Interviewer: The binder covers a patch of loops, strands and helices on class A sortase from Latilactobacillus sakei.

The target is: MADDNAPQPTYWDEDTRGITVGKLAIPSVGIKLPIIKGIGQTNGHDNMLTAAVTNKQGQTMGKRNYVLSSHDIAQENVLFSPLGQTKVGAAIYLTDTKQVYTYRVISRKTVKANQVAILDDVRQKRLVTLYTCDPDGEIVNGQTYERTVVVGELVQTTKASAKTLARF

The starting 75-residue minibinder is: MEYRAGRIRMEGGTFALLFRLRDGTLRVAIARRDPEDPKKLTLLDHFNTPESQEESAKEYVRRWARDSGIEVVEE

Predicted complex (target, then binder):
């Protein structure tokens, strides 16, 4: 096995060269975003500036704990900034353009940035976890060590069609 | 993404990478090797900060490790 802790400076660039894997919508808080694989760059810019990004290599929509993250940019209604207004019972929609996956929010909470067990799969559950990363460009040692986490549970998978995709 | 500006290794296969971007941004990512597939990484935390804040970003990583009960083993 190659040194698995060696830097891979092109790893996320090569795996995530702006590859859109689907879309996310949370109508109750006005979130509509493309989903891009990983944290690479598109046109010289960080994917987090325009998208929600996948956290775990190999995760698949509708299975296990599908995890997405994006920025919470204060005073902007973009990215995951409105995520903290999401209520239990609200709908979260994902699509891979073949299917539409409907989740219902089962929890919203604030965690410390190091509480990463929220990213783990949960036995016999099909979840989506939405997780804020950092505020826009600020030092994170103070007010930004906390993250908003919203978890939804899958309630329906339907075939994608022009009608079901219009909400994205 | 620019070349890695630094790496902080922690025990248990967790590490942080710091990347300098061309626009003066320092990208920080904390990742862990998937215990079931050593070729896969899980992104645990990430943020951007101005390049001028590199020492503060490293201190964030040290705090992250300390709060997690994980020792930093190499900077």

How do they meet?

Designer: The binder's fourth strand makes backbone hydrogen bonds with target Asn55 and Gln57, and its helix lies against target Val116 and Tyr145. All structures and binding outcomes here are predicted, not measured. Each step mutates the parent sequence, the best binder so far.

Interviewer: Binder Lys40 rests on target Gln57, while Phe47 and Gln53 graze target Asp134 and Ile139. Does Lys40Thr/Phe47Leu/Gln53Met improve complementarity?

Designer: No, predicted binding worsens sharply, and no reliable pose emerges. Those modest contacts don't explain why.

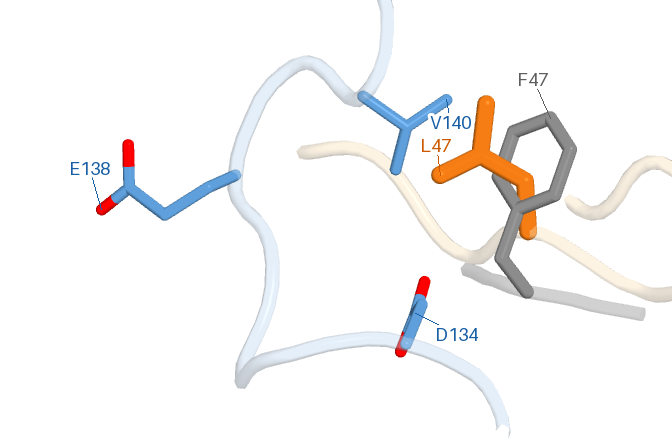
Phe47Leu overlaid on the parent pose, with the old side chain gray, the new orange, and target Asp134, Glu138 and Val140 blue. Here and below, any dashes link polar atoms that lie close in one sampled model; the text follows the consensus of the predictions, so the two can differ.

Interviewer: Binder Leu44, in the fourth strand, contacts target Val116, while Leu21 and Phe47 brush target Gln41 and Asp134. Say whether Leu21Phe/Leu44Val/Phe47Asn raises binding.

Designer: It doesn't; predicted binding falls steeply, leaving the placement uncertain. The shorter valine may lose hydrophobic contact, though any of the three could be responsible.

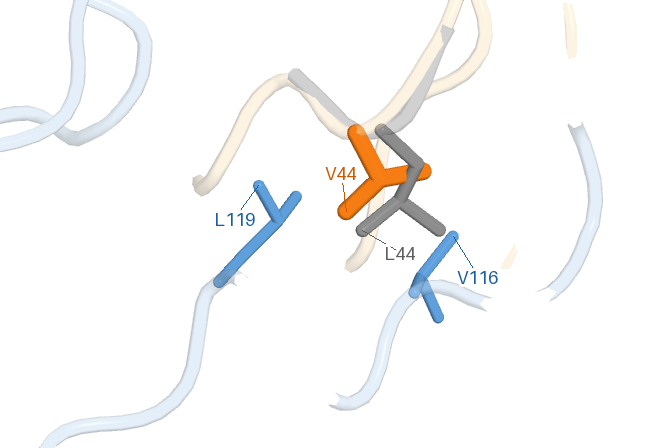
Leu44Val on the parent pose, near target Val116 and Leu119.

Interviewer: Binder Arg7 skims target Ala6, Leu41 pairs backbones with target Gln57, and Asp45 forms a salt bridge with target Arg147. Does Arg7Gln/Leu41Glu/Asp45Glu hold on as well as before?

Designer: No, it is predicted to hold far less well, with no dependable pose. Added charge and a longer acid might disturb the fourth strand's fit.

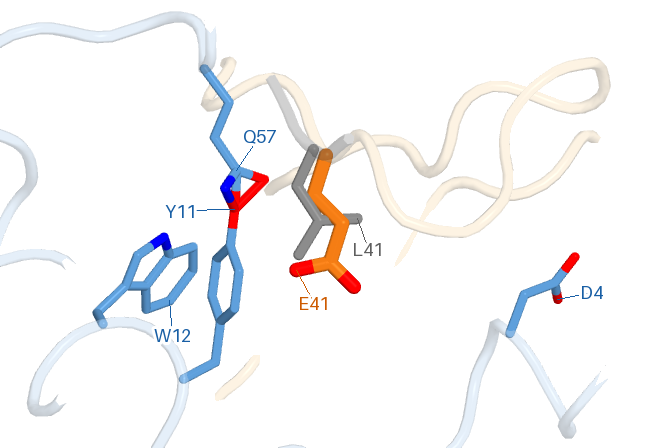
Leu41Glu on the parent pose, near target Trp12 and Gln57.

Interviewer: Binder Arg33 hydrogen-bonds to target Asp4's backbone, Leu43 nestles against target Trp12, Ile39 and Asn55, and Arg63 lacks a consistent partner. Would Arg33Tyr/Leu43Ser/Arg63Gly be a stronger or weaker candidate?

Designer: Much weaker, the prediction suggests, and its position is unresolved. Serine probably gives up hydrophobic packing, and glycine may loosen the helix.

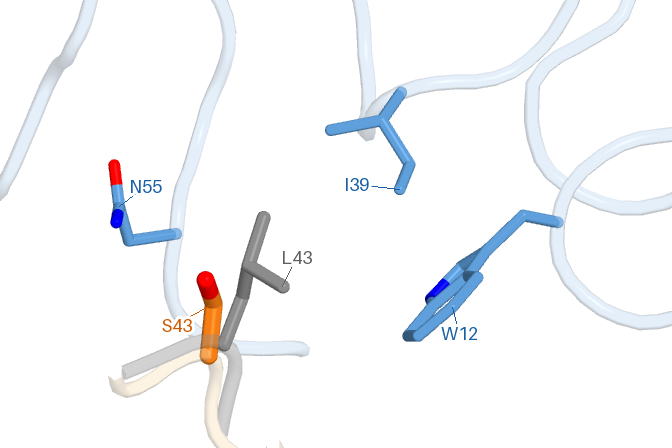
Leu43Ser on the parent pose, near target Trp12, Ile39 and Asn55.

Interviewer: Late in the fourth strand, Asn48 hydrogen-bonds to target Asp46, and Thr49 grazes target Gly137 and Ile139. Does Asn48His/Thr49Glu improve the fit?

Designer: No, computed binding is far worse, without a trustworthy pose. The acidic target loop nearby may repel glutamate.

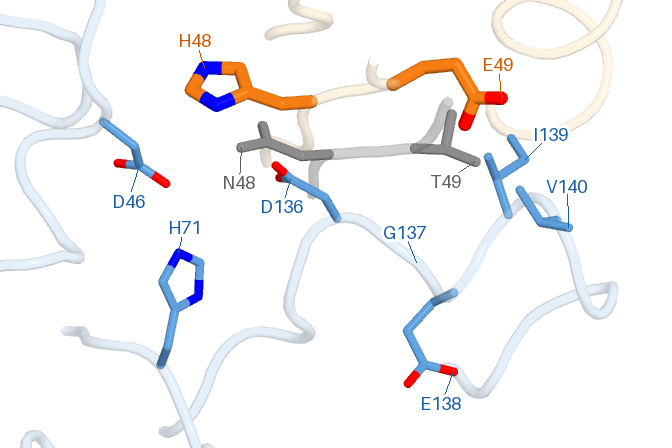
Asn48His/Thr49Glu near target Asp46, His71, Asp136 and Glu138.

Interviewer: Binder Thr42 lies against target Lys56, and Arg7 just reaches target Ala6. Say whether Arg7Met/Thr42Glu raises binding.

Designer: It doesn't; it greatly lowers predicted binding, and no clear arrangement remains. Glutamate beside lysine looks attractive, so the contacts don't explain this.

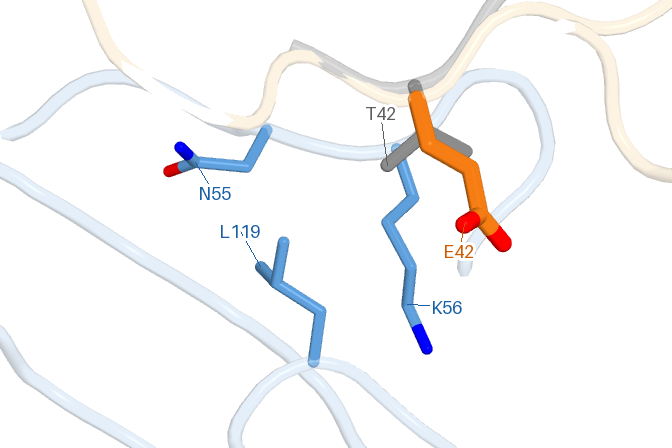
Thr42Glu near target Asn55, Lys56 and Leu119.

Interviewer: Binder Arg4 has no regular contact, and Ala29, in the third strand, touches target Trp12. Does Arg4Tyr/Ala29Gly hold on as well?

Designer: No, its modelled hold is far poorer and its pose uncertain. Glycine may both remove that contact and destabilize the strand.

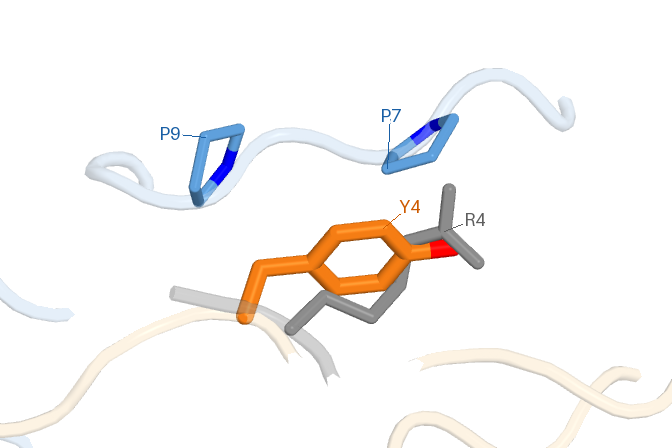
Arg4Tyr on the parent pose, near target Pro7 and Pro9.

Interviewer: Binder Arg27 contacts target Ile39 and pairs with target Asp46. In the helix, Glu59 brushes target Asn141 and Tyr60 leans on target Tyr145. Is Arg27Leu/Glu59Asp/Tyr60Asp stronger or weaker?

Designer: Far weaker by prediction, with no convincing placement. Losing a salt bridge and aromatic packing together could account for it.

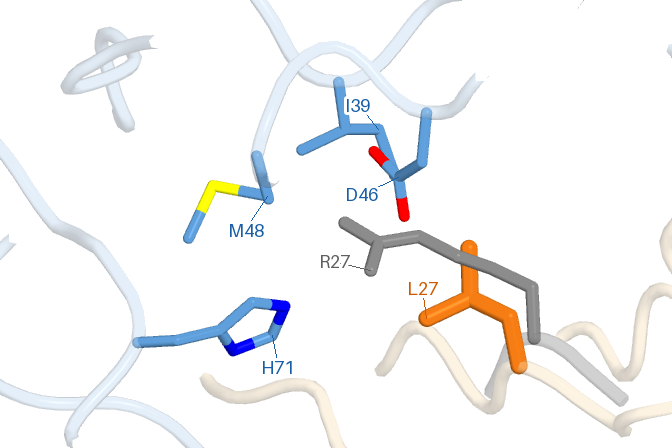
Arg27Leu on the parent pose, near target Ile39 and Asp46.

Interviewer: The parent sequence is still the original. Its fourth-strand His46 contacts target Met48 and Cys133 and hydrogen-bonds to target Ser69, while Glu59 skims target Asn141. Does His46Phe/Glu59Gln improve complementarity?

Designer: Yes, predicted binding improves greatly, and this becomes the parent sequence. Phe46 sits against target Met48, Ser69, Ser70 and His71, while Gln59 still only skims its neighbour. The binder shifts, gaining contacts with target Gln143 and losing some with target Val116 and Asn114. A nonpolar ring probably suits this pocket, although neither mutation is tested alone.

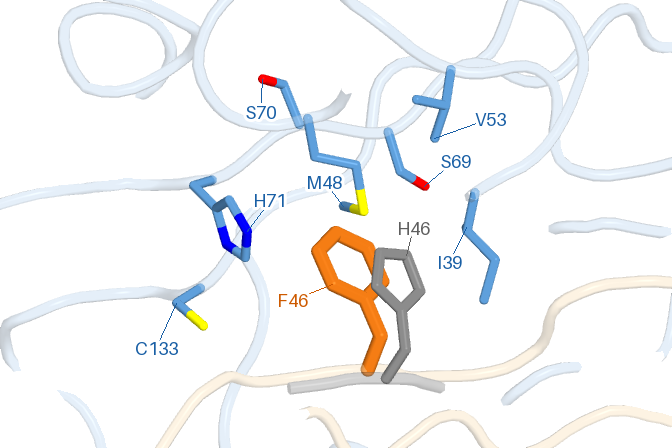
His46Phe among target Met48, Ser69, Ser70 and His71.

Interviewer: Binder Glu36 has no lasting contact. Arg63 now pairs with target Glu138 and touches target Val140 and Tyr145, and Asp67 hydrogen-bonds to target Asn114 and Tyr145. Say whether Glu36Asp/Arg63Pro/Asp67Glu raises binding.

Designer: It doesn't; expected binding drops heavily, with no reliable pose. Proline removes the salt bridge and likely distorts the helix.

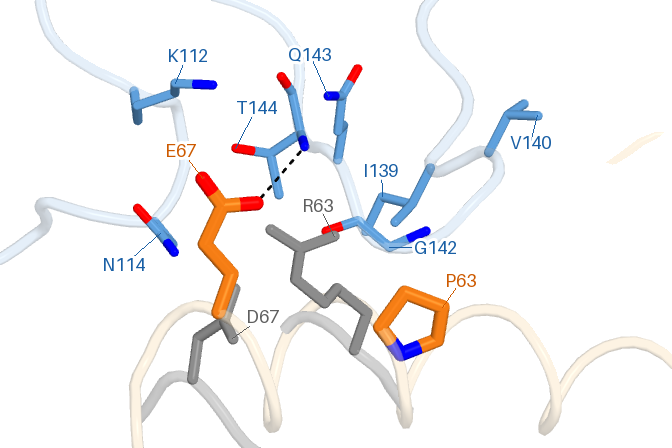
Arg63Pro/Asp67Glu near target Asn114, Val140 and Gln143.

Interviewer: Asp45Asn/Asp67Glu alters the binder's partners for target Arg147, Asn114 and Tyr145. Does it hold on as well?

Designer: No, far less well in the prediction, which cannot place it securely. Either the lost charge or the longer helix side chain might be responsible.

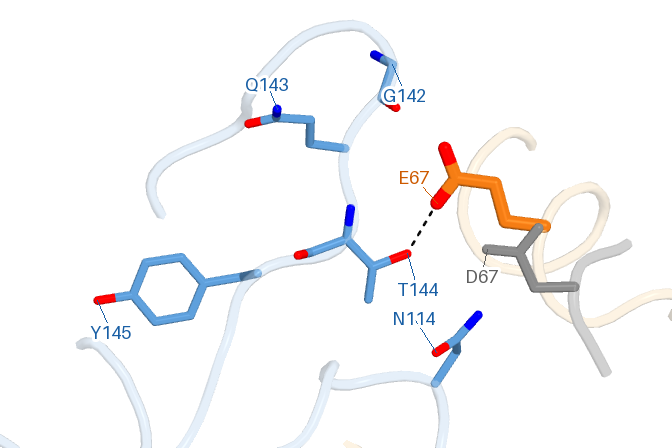
Asp67Glu near target Asn114 and Tyr145.

Interviewer: Binder Ala5 lacks a steady partner. Leu44 touches target Val116, and its backbone hydrogen-bonds to target Tyr131. Would Ala5Met/Leu44Trp be stronger or weaker?

Designer: Much weaker, as modelled. Trp44 reaches further, to target Ala113, Ile118, Leu119 and Arg147, but the pose shifts. Neighbouring strand contacts disappear, and binder Asp34 approaches the like-charged target Asp121. The bulky ring may displace the strand.

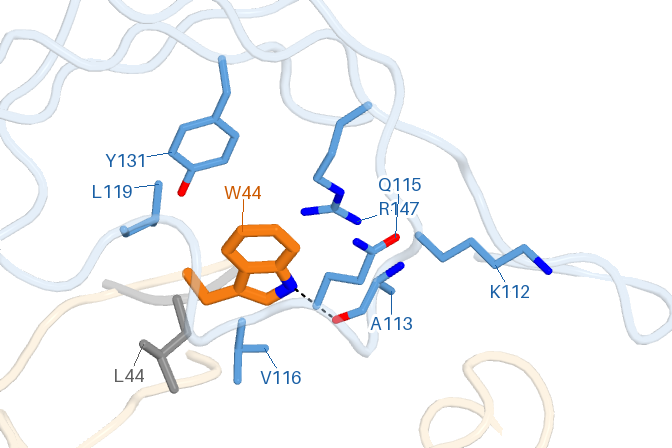
Leu44Trp among target Ala113, Val116, Leu119 and Tyr131.

Interviewer: Binder Tyr3 makes no consistent contact, and Asp45 pairs with target Arg147. Does Tyr3Glu/Asp45Asn improve complementarity?

Designer: No, predicted binding worsens greatly. Asn45 hydrogen-bonds to target Asp134 and Arg147, and the binder shifts, losing contacts with target Gln143. Every variant replacing Asp45, even with glutamate, fares badly, suggesting both charge and length matter, though each carries other mutations.

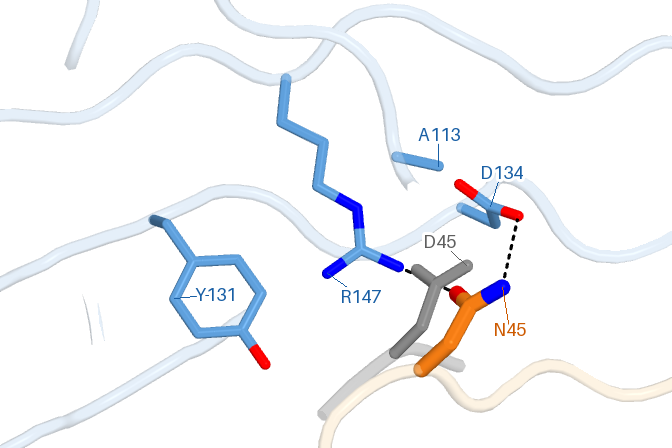
Asp45Asn near target Asp134 and Arg147.

Interviewer: Binder Met1 has no regular partner, Lys39 brushes target Gln57, and Asn48 now only grazes target Asp46, His71 and Gln143. Say whether Met1Asn/Lys39Arg/Asn48Leu raises binding.

Designer: It does in the prediction, making this the parent sequence. Leu48 settles against target Leu49 and His71, while Asn1 and Arg39 make only glancing contact. Binder Arg27 gains target Gly40, and Arg32 loses its salt bridge to target Asp120. Leucine's hydrophobic packing is a plausible reason, but it isn't isolated.

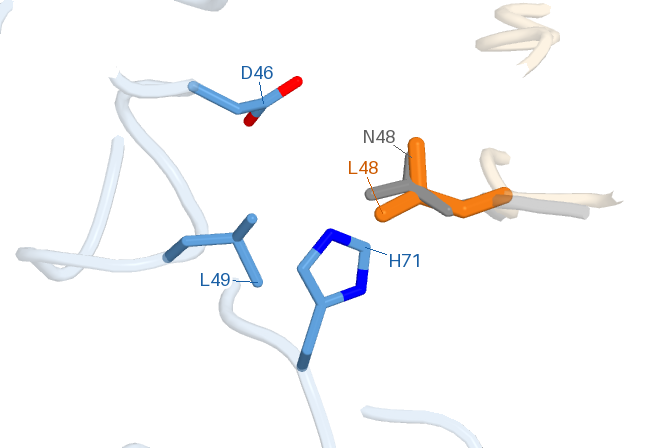
Asn48Leu near target Asp46, Leu49 and His71.

Interviewer: Binder Arg27 meets target Gly40 and Asp46, Lys40 rests on target Gln57, and Ile70 has no stable contact. Does Arg27His/Lys40Ile/Ile70Leu hold on as well?

Designer: Yes, about as well by prediction, so the parent sequence stays. His27 hydrogen-bonds to target Asp46 and His71 and touches target Trp12 and Met48, and Ile40 keeps the old contact. Binder Leu41 and Leu43 lose target Trp12, so gains and losses may cancel.

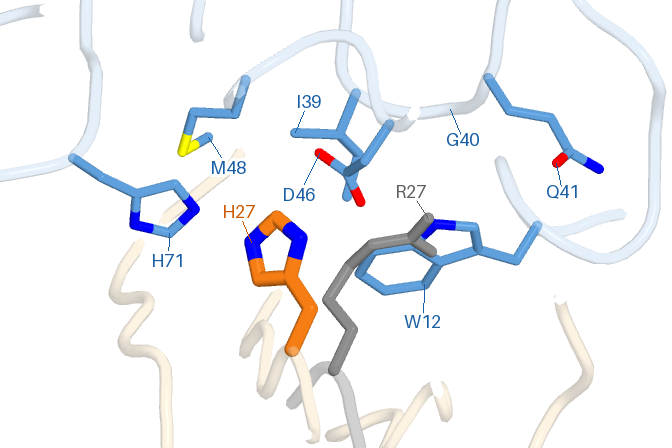
Arg27His among target Trp12, Asp46, Met48 and His71.

Interviewer: Which design is best overall?

Designer: Met1Asn/Lys39Arg/His46Phe/Asn48Leu/Glu59Gln, which has a confidently modelled interface and far better predicted binding than the start.

Its sequence is: NEYRAGRIRMEGGTFALLFRLRDGTLRVAIARRDPEDPRKLTLLDFFLTPESQEESAKQYVRRWARDSGIEVVEE

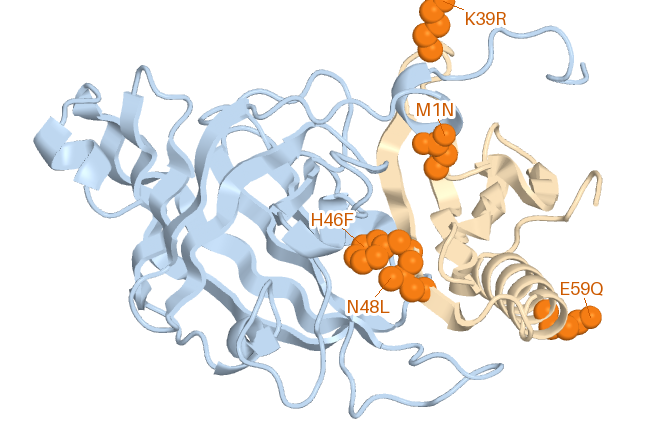
The final complex, with the target pale blue, the binder pale orange, and side chains changed from the start as orange spheres.

Interviewer: What does this target want from a binder?

Designer: The predictions favor a strand whose backbone pairs with target Asn55 and Gln57. Along it, they favor leucines at binder positions 41 and 43 against target Trp12, a medium-sized hydrophobic residue at 44 against target Val116, and aspartate at 45 facing target Arg147. A nonpolar ring at 46 and leucine at 48 cover target Met48, Leu49 and His71. Binder position 27 accepts arginine or histidine as a polar partner for target Asp46, and the binder helix presents Tyr60, Arg63 and Asp67 around target Tyr145.

They disfavor shrinking the strand's leucines, tryptophan at 44, replacing Asp45, glutamate at 41, 42 or 49, and glycine or proline in the helix. Because the mutations come in groups, each preference remains an inference.